# Designing a minibinder against a Thermodesulfobacteriaceae FeoA family protein

The binder covers an exposed strand of this FeoA family protein, the neighbouring loops and an adjoining helical patch. All structures and outcomes here are computed predictions, untested by experiment.

Target sequence: MPKLSKVNLGKRVKVVSVEGPPSVKQRLKEMGITPGVELQIVRIAPLADPVDVEVRGYHLSIRKKEAELIEVEVIG

Starting binder, 76 residues: SVMRELLELIAELRRKAPGTEIIVREEPGGRLFLRLGDLEHSVDPRRAGISYDEAVRLMIAVVRRFRRDVEEEAAR

Structure prediction before any mutation:
Amino acid sequence: MPKLSKVNLGKRVKVVSVEGPPSVKQRLKEMGITPGVELQIVRIAPLADPVDVEVRGYHLSIRKKEAELIEVEVIG
Amino acid sequence: SVMRELLELIAELRRKAPGTEIIVREEPGGRLFLRLGDLEHSVDPRRAGISYDEAVRLMIAVVRRFRRDVEEEAAR
């Protein structure tokens, strides 16, 4: 399964897992990035860092290094 | 108020990270918007199904996370 950092602009994904140390997992969880959540890639900045995603009324920027830790399933 | 807490945190962050672009605003319709350097975070509380105060607390959490990241980078 691809990492969020490798997904093309405009795709919808479902989070499968979040890897990395507990502190990184907690930060991503506080921003709503947990297994089962569906995201849409709405912007990819130059050098693919950060990547912006949208979840139901919620927009956030994810650092490339964090996006490399998020395993996703592309769903559209 | 929770908004006052957020604005106090932003003022502190501006002093600690004077070179970082920091924007906080409320848009028409109630969307809260935050920019911290190249990171953006926003939430529309009505679409997200949360109260205005809950949305402001989420912004506080984002600012606190960013402050921790700045402090950790400075400690290396």

The binder's third strand pairs with target His59 and Ser61, while its second helix lies against target Arg27, Met31, Tyr58 and Glu66. Mutations always refer to the binder.

## 1. H41R, R47H

H41R with R47H is predicted to diminish binding sharply. In the starting binder, His41 rests against target Tyr58 and Leu60, and Arg47 against target Gly57. The variant cannot be placed reliably, so its contacts are unknown.

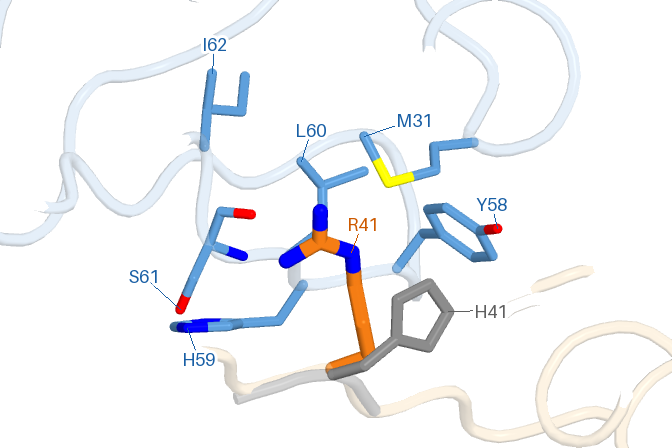
H41R overlaid on the earlier pose, with the old side chain gray, the new one orange and target residues, including Tyr58 and Leu60, blue. Dashes in these pictures mark polar contacts in a single prediction; the text goes by what most predictions agree on, which may be fewer bonds.

## 2. D44Y, R65H, E72W

D44Y, R65H and E72W together are predicted to be harmless but bring no gain, and are not kept. Binder His65 replaces a salt bridge to target Glu66 and a like-charge approach to Arg27 with hydrogen bonds to both. Binder Tyr44 keeps the backbone bond to target Gly57, and Trp72 makes no lasting contact.

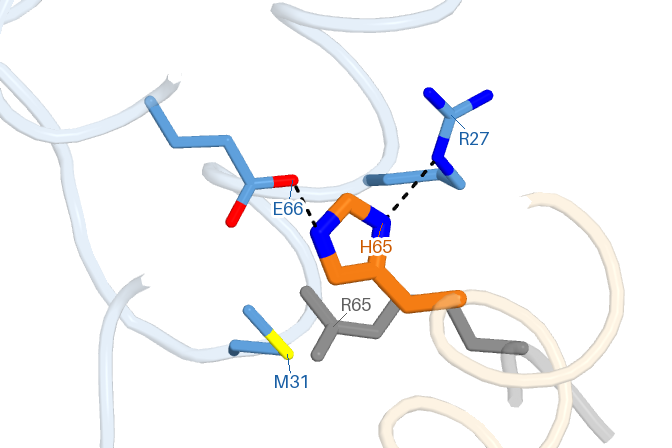
R65H beside target Arg27, Met31 and Glu66.

## 3. R68H, D69N, E72P

Predicted affinity is far lower with R68H, D69N and E72P. These second-helix positions have little target contact beforehand, and no dependable pose emerges afterwards. Proline may disrupt the helix.

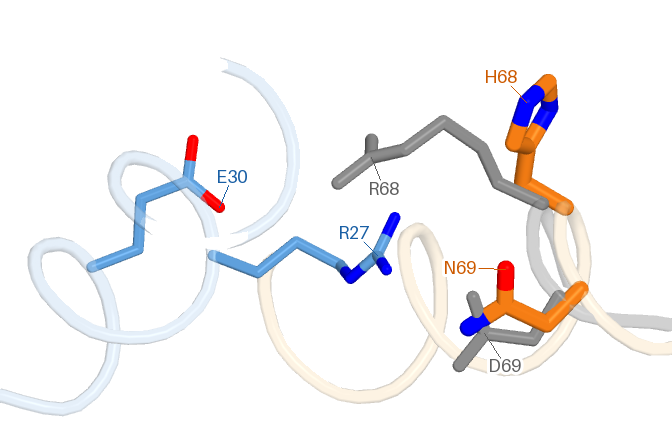
R68H and D69N overlaid on the earlier pose, near target Arg27 and Glu30.

## 4. D38W, V43Q, D44T

The D38W, V43Q, D44T variant comes out far behind in the prediction. Its placement is uncertain, but tryptophan cannot reproduce binder Asp38's salt bridge to target Arg63, and glutamine puts a polar group where binder Val43 meets target Tyr58.

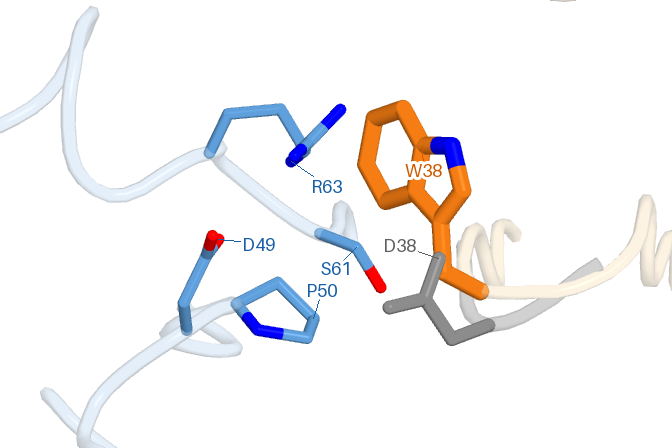
D38W near target Pro50 and Arg63.

## 5. M3I, E40P, R65L

M3I, E40P and R65L are predicted to boost binding greatly, and all enter the running best. On the binder's helix, Leu65 lies against target Arg27, Met31 and Glu66, giving up the salt bridge but removing a positive charge beside Arg27. On its strand, Pro40 keeps the backbone bond to target Ser61 and removes a negative charge near target Asp52.

Binder His41 also gains a hydrogen bond to the Ser61 backbone, while Ile3 stays off the interface. Relief of the two repulsions plausibly explains the gain, though neither is tested alone.

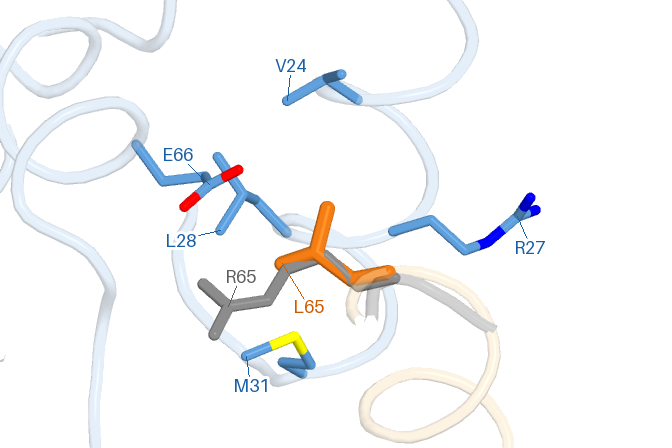
R65L near target Arg27, Met31 and Glu66, with the old binder overlaid on the new pose.

## 6. P40H, A61V, D69Q

P40H, A61V and D69Q make a much poorer predicted binder. Binder His40 still pairs with target Ser61 and Val61 still touches target Glu30, but Gln69 loses the salt bridge to target Lys65. Binder His41 also lets go of Ser61, and either loss may matter.

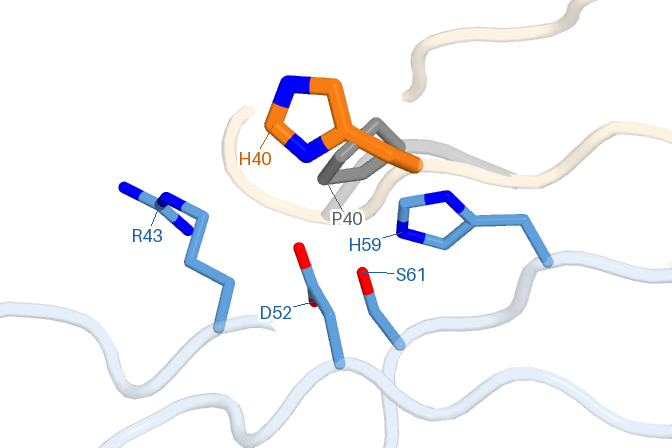
P40H near target Asp52, His59 and Ser61.

## 7. P40V, L58I, A74L

Predicted affinity is higher with P40V, L58I and A74L, which join the running best. Unlike proline, valine has a backbone NH and favors strands, and binder Val40 adds a hydrogen bond to target Ser61. This may outweigh the lost contacts with target Met31 and Lys65. Binder Ile58 stays against target Tyr58, and Leu74 has no stable target partner.

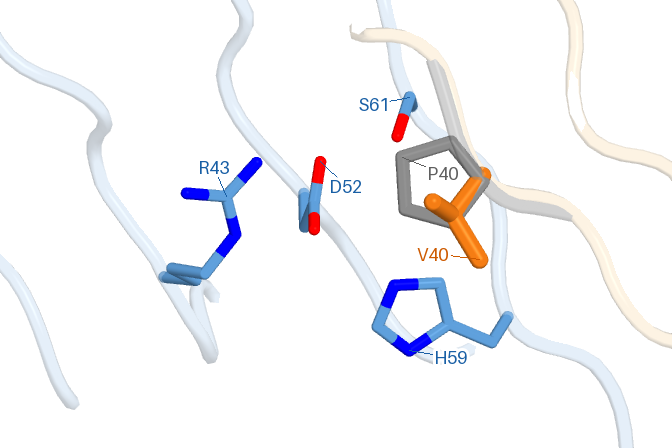
P40V near target Asp52, His59 and Ser61.

## 8. E27G, V62A

E27G with V62A comes out ahead in the prediction and becomes the running best. Binder position 27, in the first strand, is off the interface, and position 62 touches target Met31 before and after. Alanine may let the helix sit more snugly, but the contacts do not explain the gain.

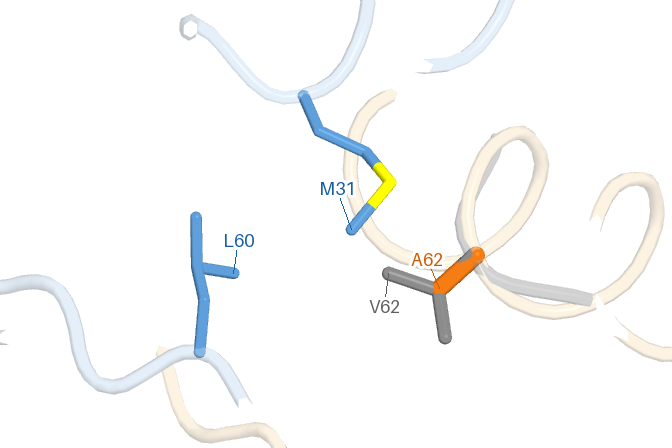
V62A beside target Met31 and Leu60.

## 9. V40E, H41N, R64E

V40E, H41N and R64E are jointly predicted to be harmful. Binder Glu40 preserves the strand pairing, and Asn41 still hydrogen-bonds to target Ser61 but no longer packs against it. Binder Glu64 removes a like charge beside target Arg27, apparently without offsetting the other changes.

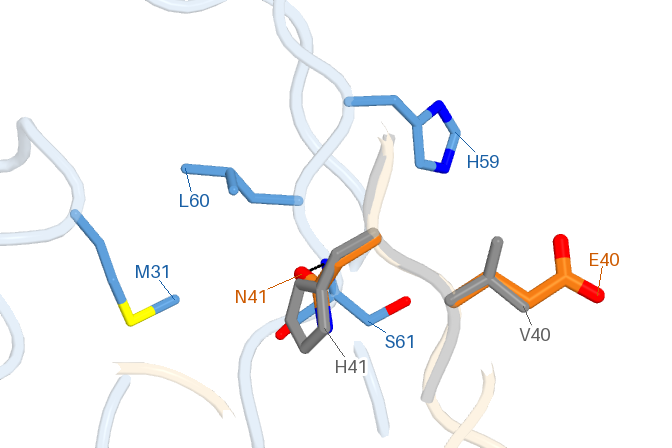
H41N and V40E along target His59, Leu60 and Ser61.

## 10. A61V, L65F, F66S

Predicted affinity is much lower with A61V, L65F and F66S. Binder Phe65 reaches target Leu28 and Met31, but binder residues 61 and 64 leave target Arg27, and Ala62 leaves Met31. The larger side chains may displace the helix, while Ser66 may weaken the binder's own packing.

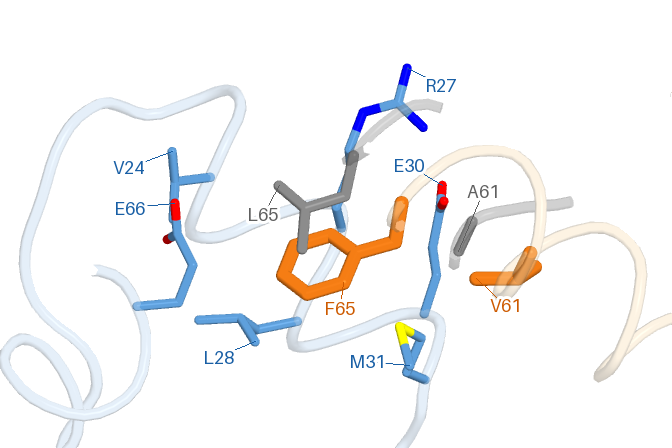
L65F and A61V facing target Arg27, Leu28, Glu30 and Met31.

## 11. L39F, V40E

L39F with V40E is predicted to be very harmful. Binder Phe39 keeps leucine's partners, but Glu40 returns a negative charge to the vicinity of target Asp52. Target Arg63 also switches its salt bridge from binder Asp38 to Asp69, perhaps to accommodate the ring.

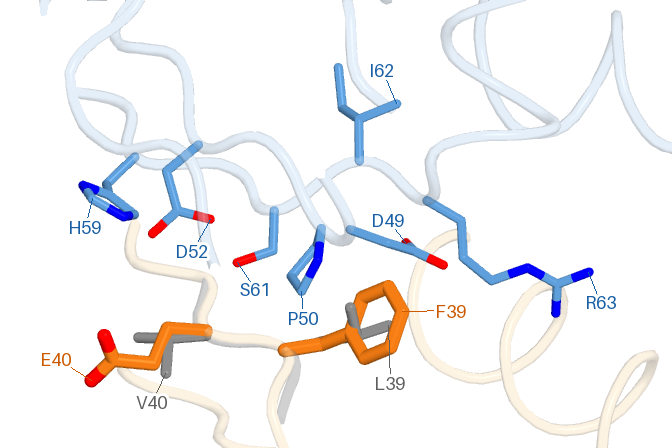
L39F and V40E near target Pro50, Asp52, Ser61 and Arg63.

## 12. D44L, L65D, R68N

D44L, L65D and R68N fall far behind in the prediction. Binder Asp65 gains a salt bridge to target Arg27 but sits near the like charge of Glu66 and loses Val24. Binder Asn68 gives up target Ser23 and Val24, while Leu44 retains its backbone bond. The new ion pair seems a poor exchange for that packing.

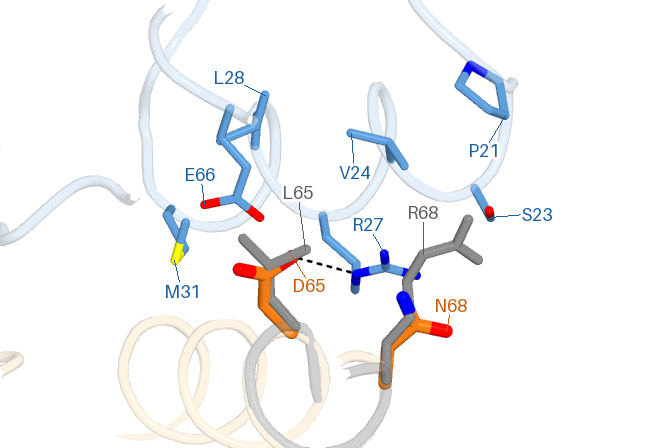
L65D and R68N near target Ser23, Val24, Arg27 and Glu66.

## 13. L39Y, V40H, A48E

L39Y, V40H and A48E are predicted to diminish binding greatly. No trustworthy pose results. Larger side chains may disturb the strand pairing at target Ser61, and glutamate may fit badly where binder Ala48 tucks against target Gly57 and Tyr58.

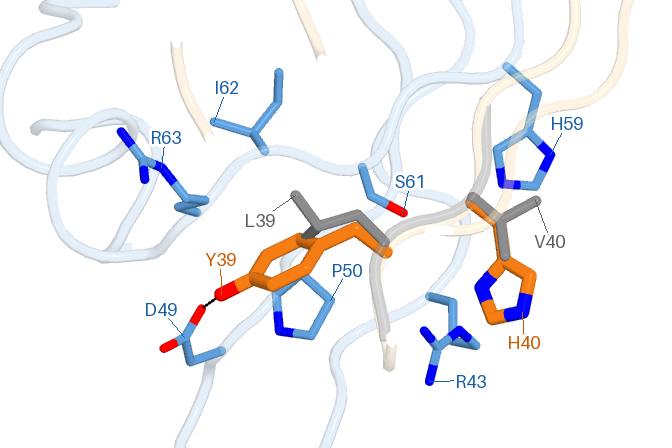
L39Y and V40H near target Pro50, Ser61 and Arg63.

## 14. L39E, H41I

L39E with H41I gives a far poorer predicted binder. Binder Glu39 forms a salt bridge with target Arg63 but leaves Pro50. Binder Ile41 still touches target Leu60, yet its nonpolar side chain cannot supply histidine's hydrogen bond to target Ser61. Both losses probably contribute.

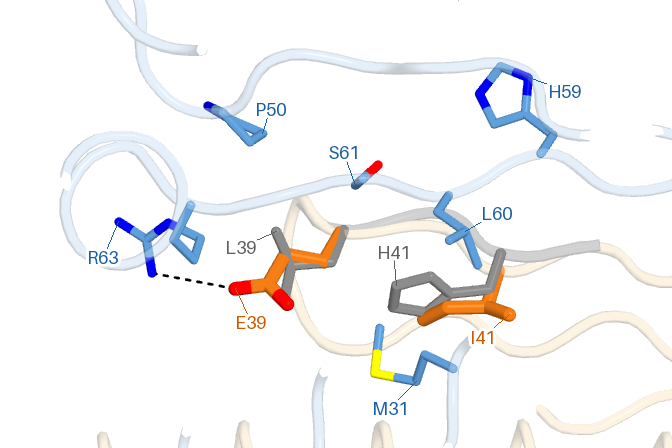
L39E and H41I beside target Pro50, Leu60, Ser61 and Arg63.

## 15. D38H, F66L, R68F

With D38H, F66L and R68F, predicted affinity is far lower. Binder His38 loses the salt bridge to target Arg63, which position 66 only grazes before and after. Binder Phe68 lies against target Ser23 and Val24 without arginine's hydrogen bond. The missing polar contacts are a plausible cause.

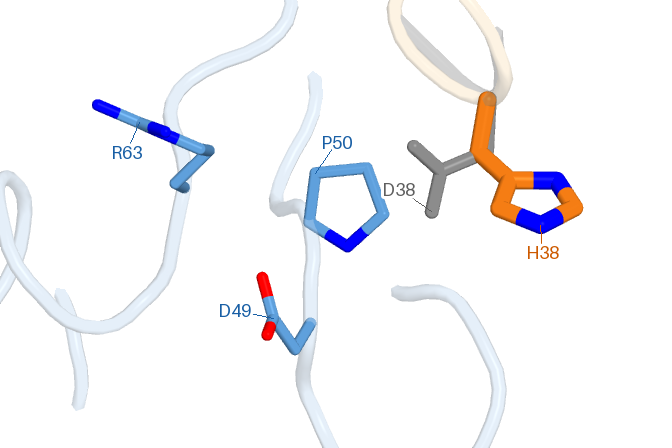
D38H near target Asp49, Pro50 and Arg63.

## 16. L39H, A61Q

L39H and A61Q together are predicted to be strongly harmful. Binder Gln61 adds hydrogen bonds to target Arg27 and Glu30, and His39 keeps leucine's partners. However, target Arg63 again moves from binder Asp38 to Asp69, and binder Leu65 loses target Glu66, suggesting a less favorable fit.

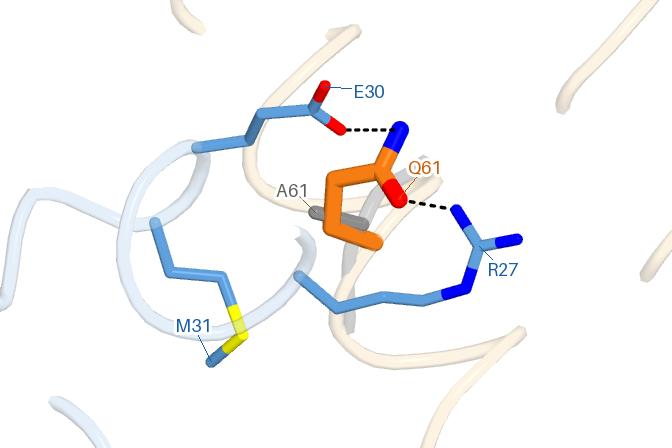
A61Q facing target Arg27, Glu30 and Met31.

## 17. A62L, F66A

The A62L, F66A variant lands far behind in the prediction. Binder Leu62 still meets target Met31, but binder His41 and Ala61 lose target Leu60 and Glu30, respectively. Leucine may wedge the surfaces apart, or removing the Phe66 ring may loosen the binder's fold.

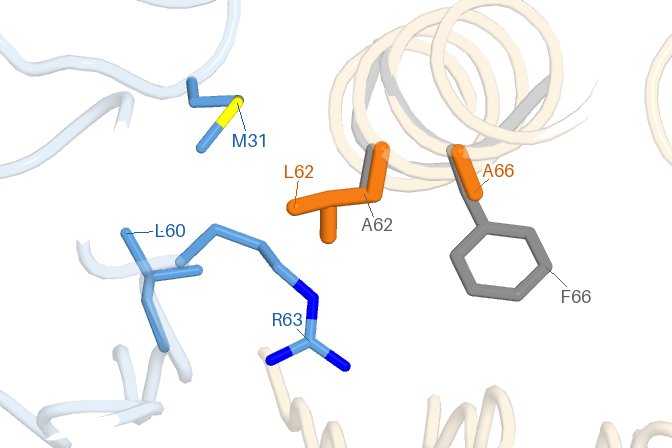
A62L and F66A near target Met31, Leu60 and Arg63.

## 18. L65F, D69E

L65F with D69E is predicted to diminish binding severely. Binder Phe65 adds contact with target Leu28 and Met31, Glu69 shifts its salt bridge from target Lys65 to Arg63, and binder Arg68 leaves target Val24. As in variant 10, the ring may be too bulky here.

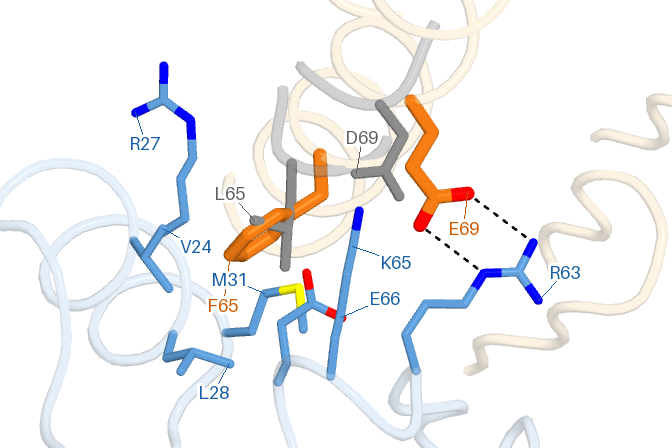
L65F and D69E near target Leu28, Met31, Arg63 and Lys65.

## The overall best design

Variant 8 is the best design, with far higher predicted affinity than the start and a confidently modelled interface. It carries M3I, E27G, E40V, L58I, V62A, R65L and A74L.

Final sequence: SVIRELLELIAELRRKAPGTEIIVREGPGGRLFLRLGDLVHSVDPRRAGISYDEAVRIMIAAVRLFRRDVEEELAR

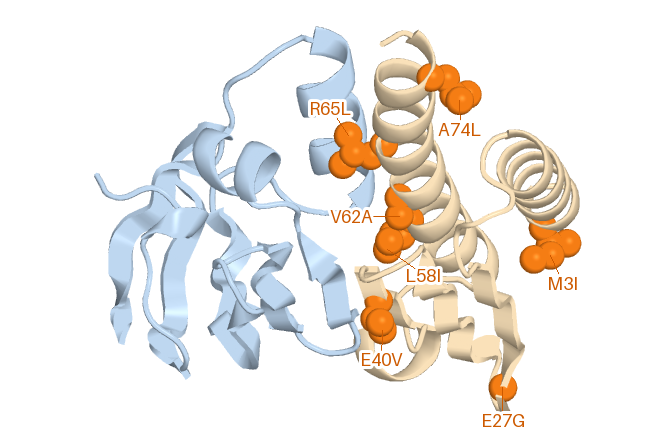
The final complex, with the target pale blue, the binder pale orange and side chains that differ from the start as orange spheres.

## What this target wants from a binder

Every variant combines mutations, so preferences at single positions are inferred. The predictions favor backbone pairing with target Gly57, His59 and Ser61, using an uncharged, strand-forming valine at binder position 40. Nearby, they favor an acid at 38 for target Arg63, leucine at 39 against target Pro50, and histidine at 41, which both touches target Leu60 and hydrogen-bonds to Ser61.

On the binder's helix, they favor alanines at 61 and 62 against target Met31 and a medium-sized aliphatic residue at 65 among target Val24, Arg27 and Glu66. They also favor keeping binder Phe66, perhaps for the fold, and Arg68 and Asp69 as polar partners for target Ser23 and Lys65.

The predictions disfavor an acid at binder position 40, rings or an acid at 39, larger residues at 61 and 62, and charge or phenylalanine at 65. An added salt bridge or hydrogen bond repeatedly fails to rescue a variant that gives up existing contacts.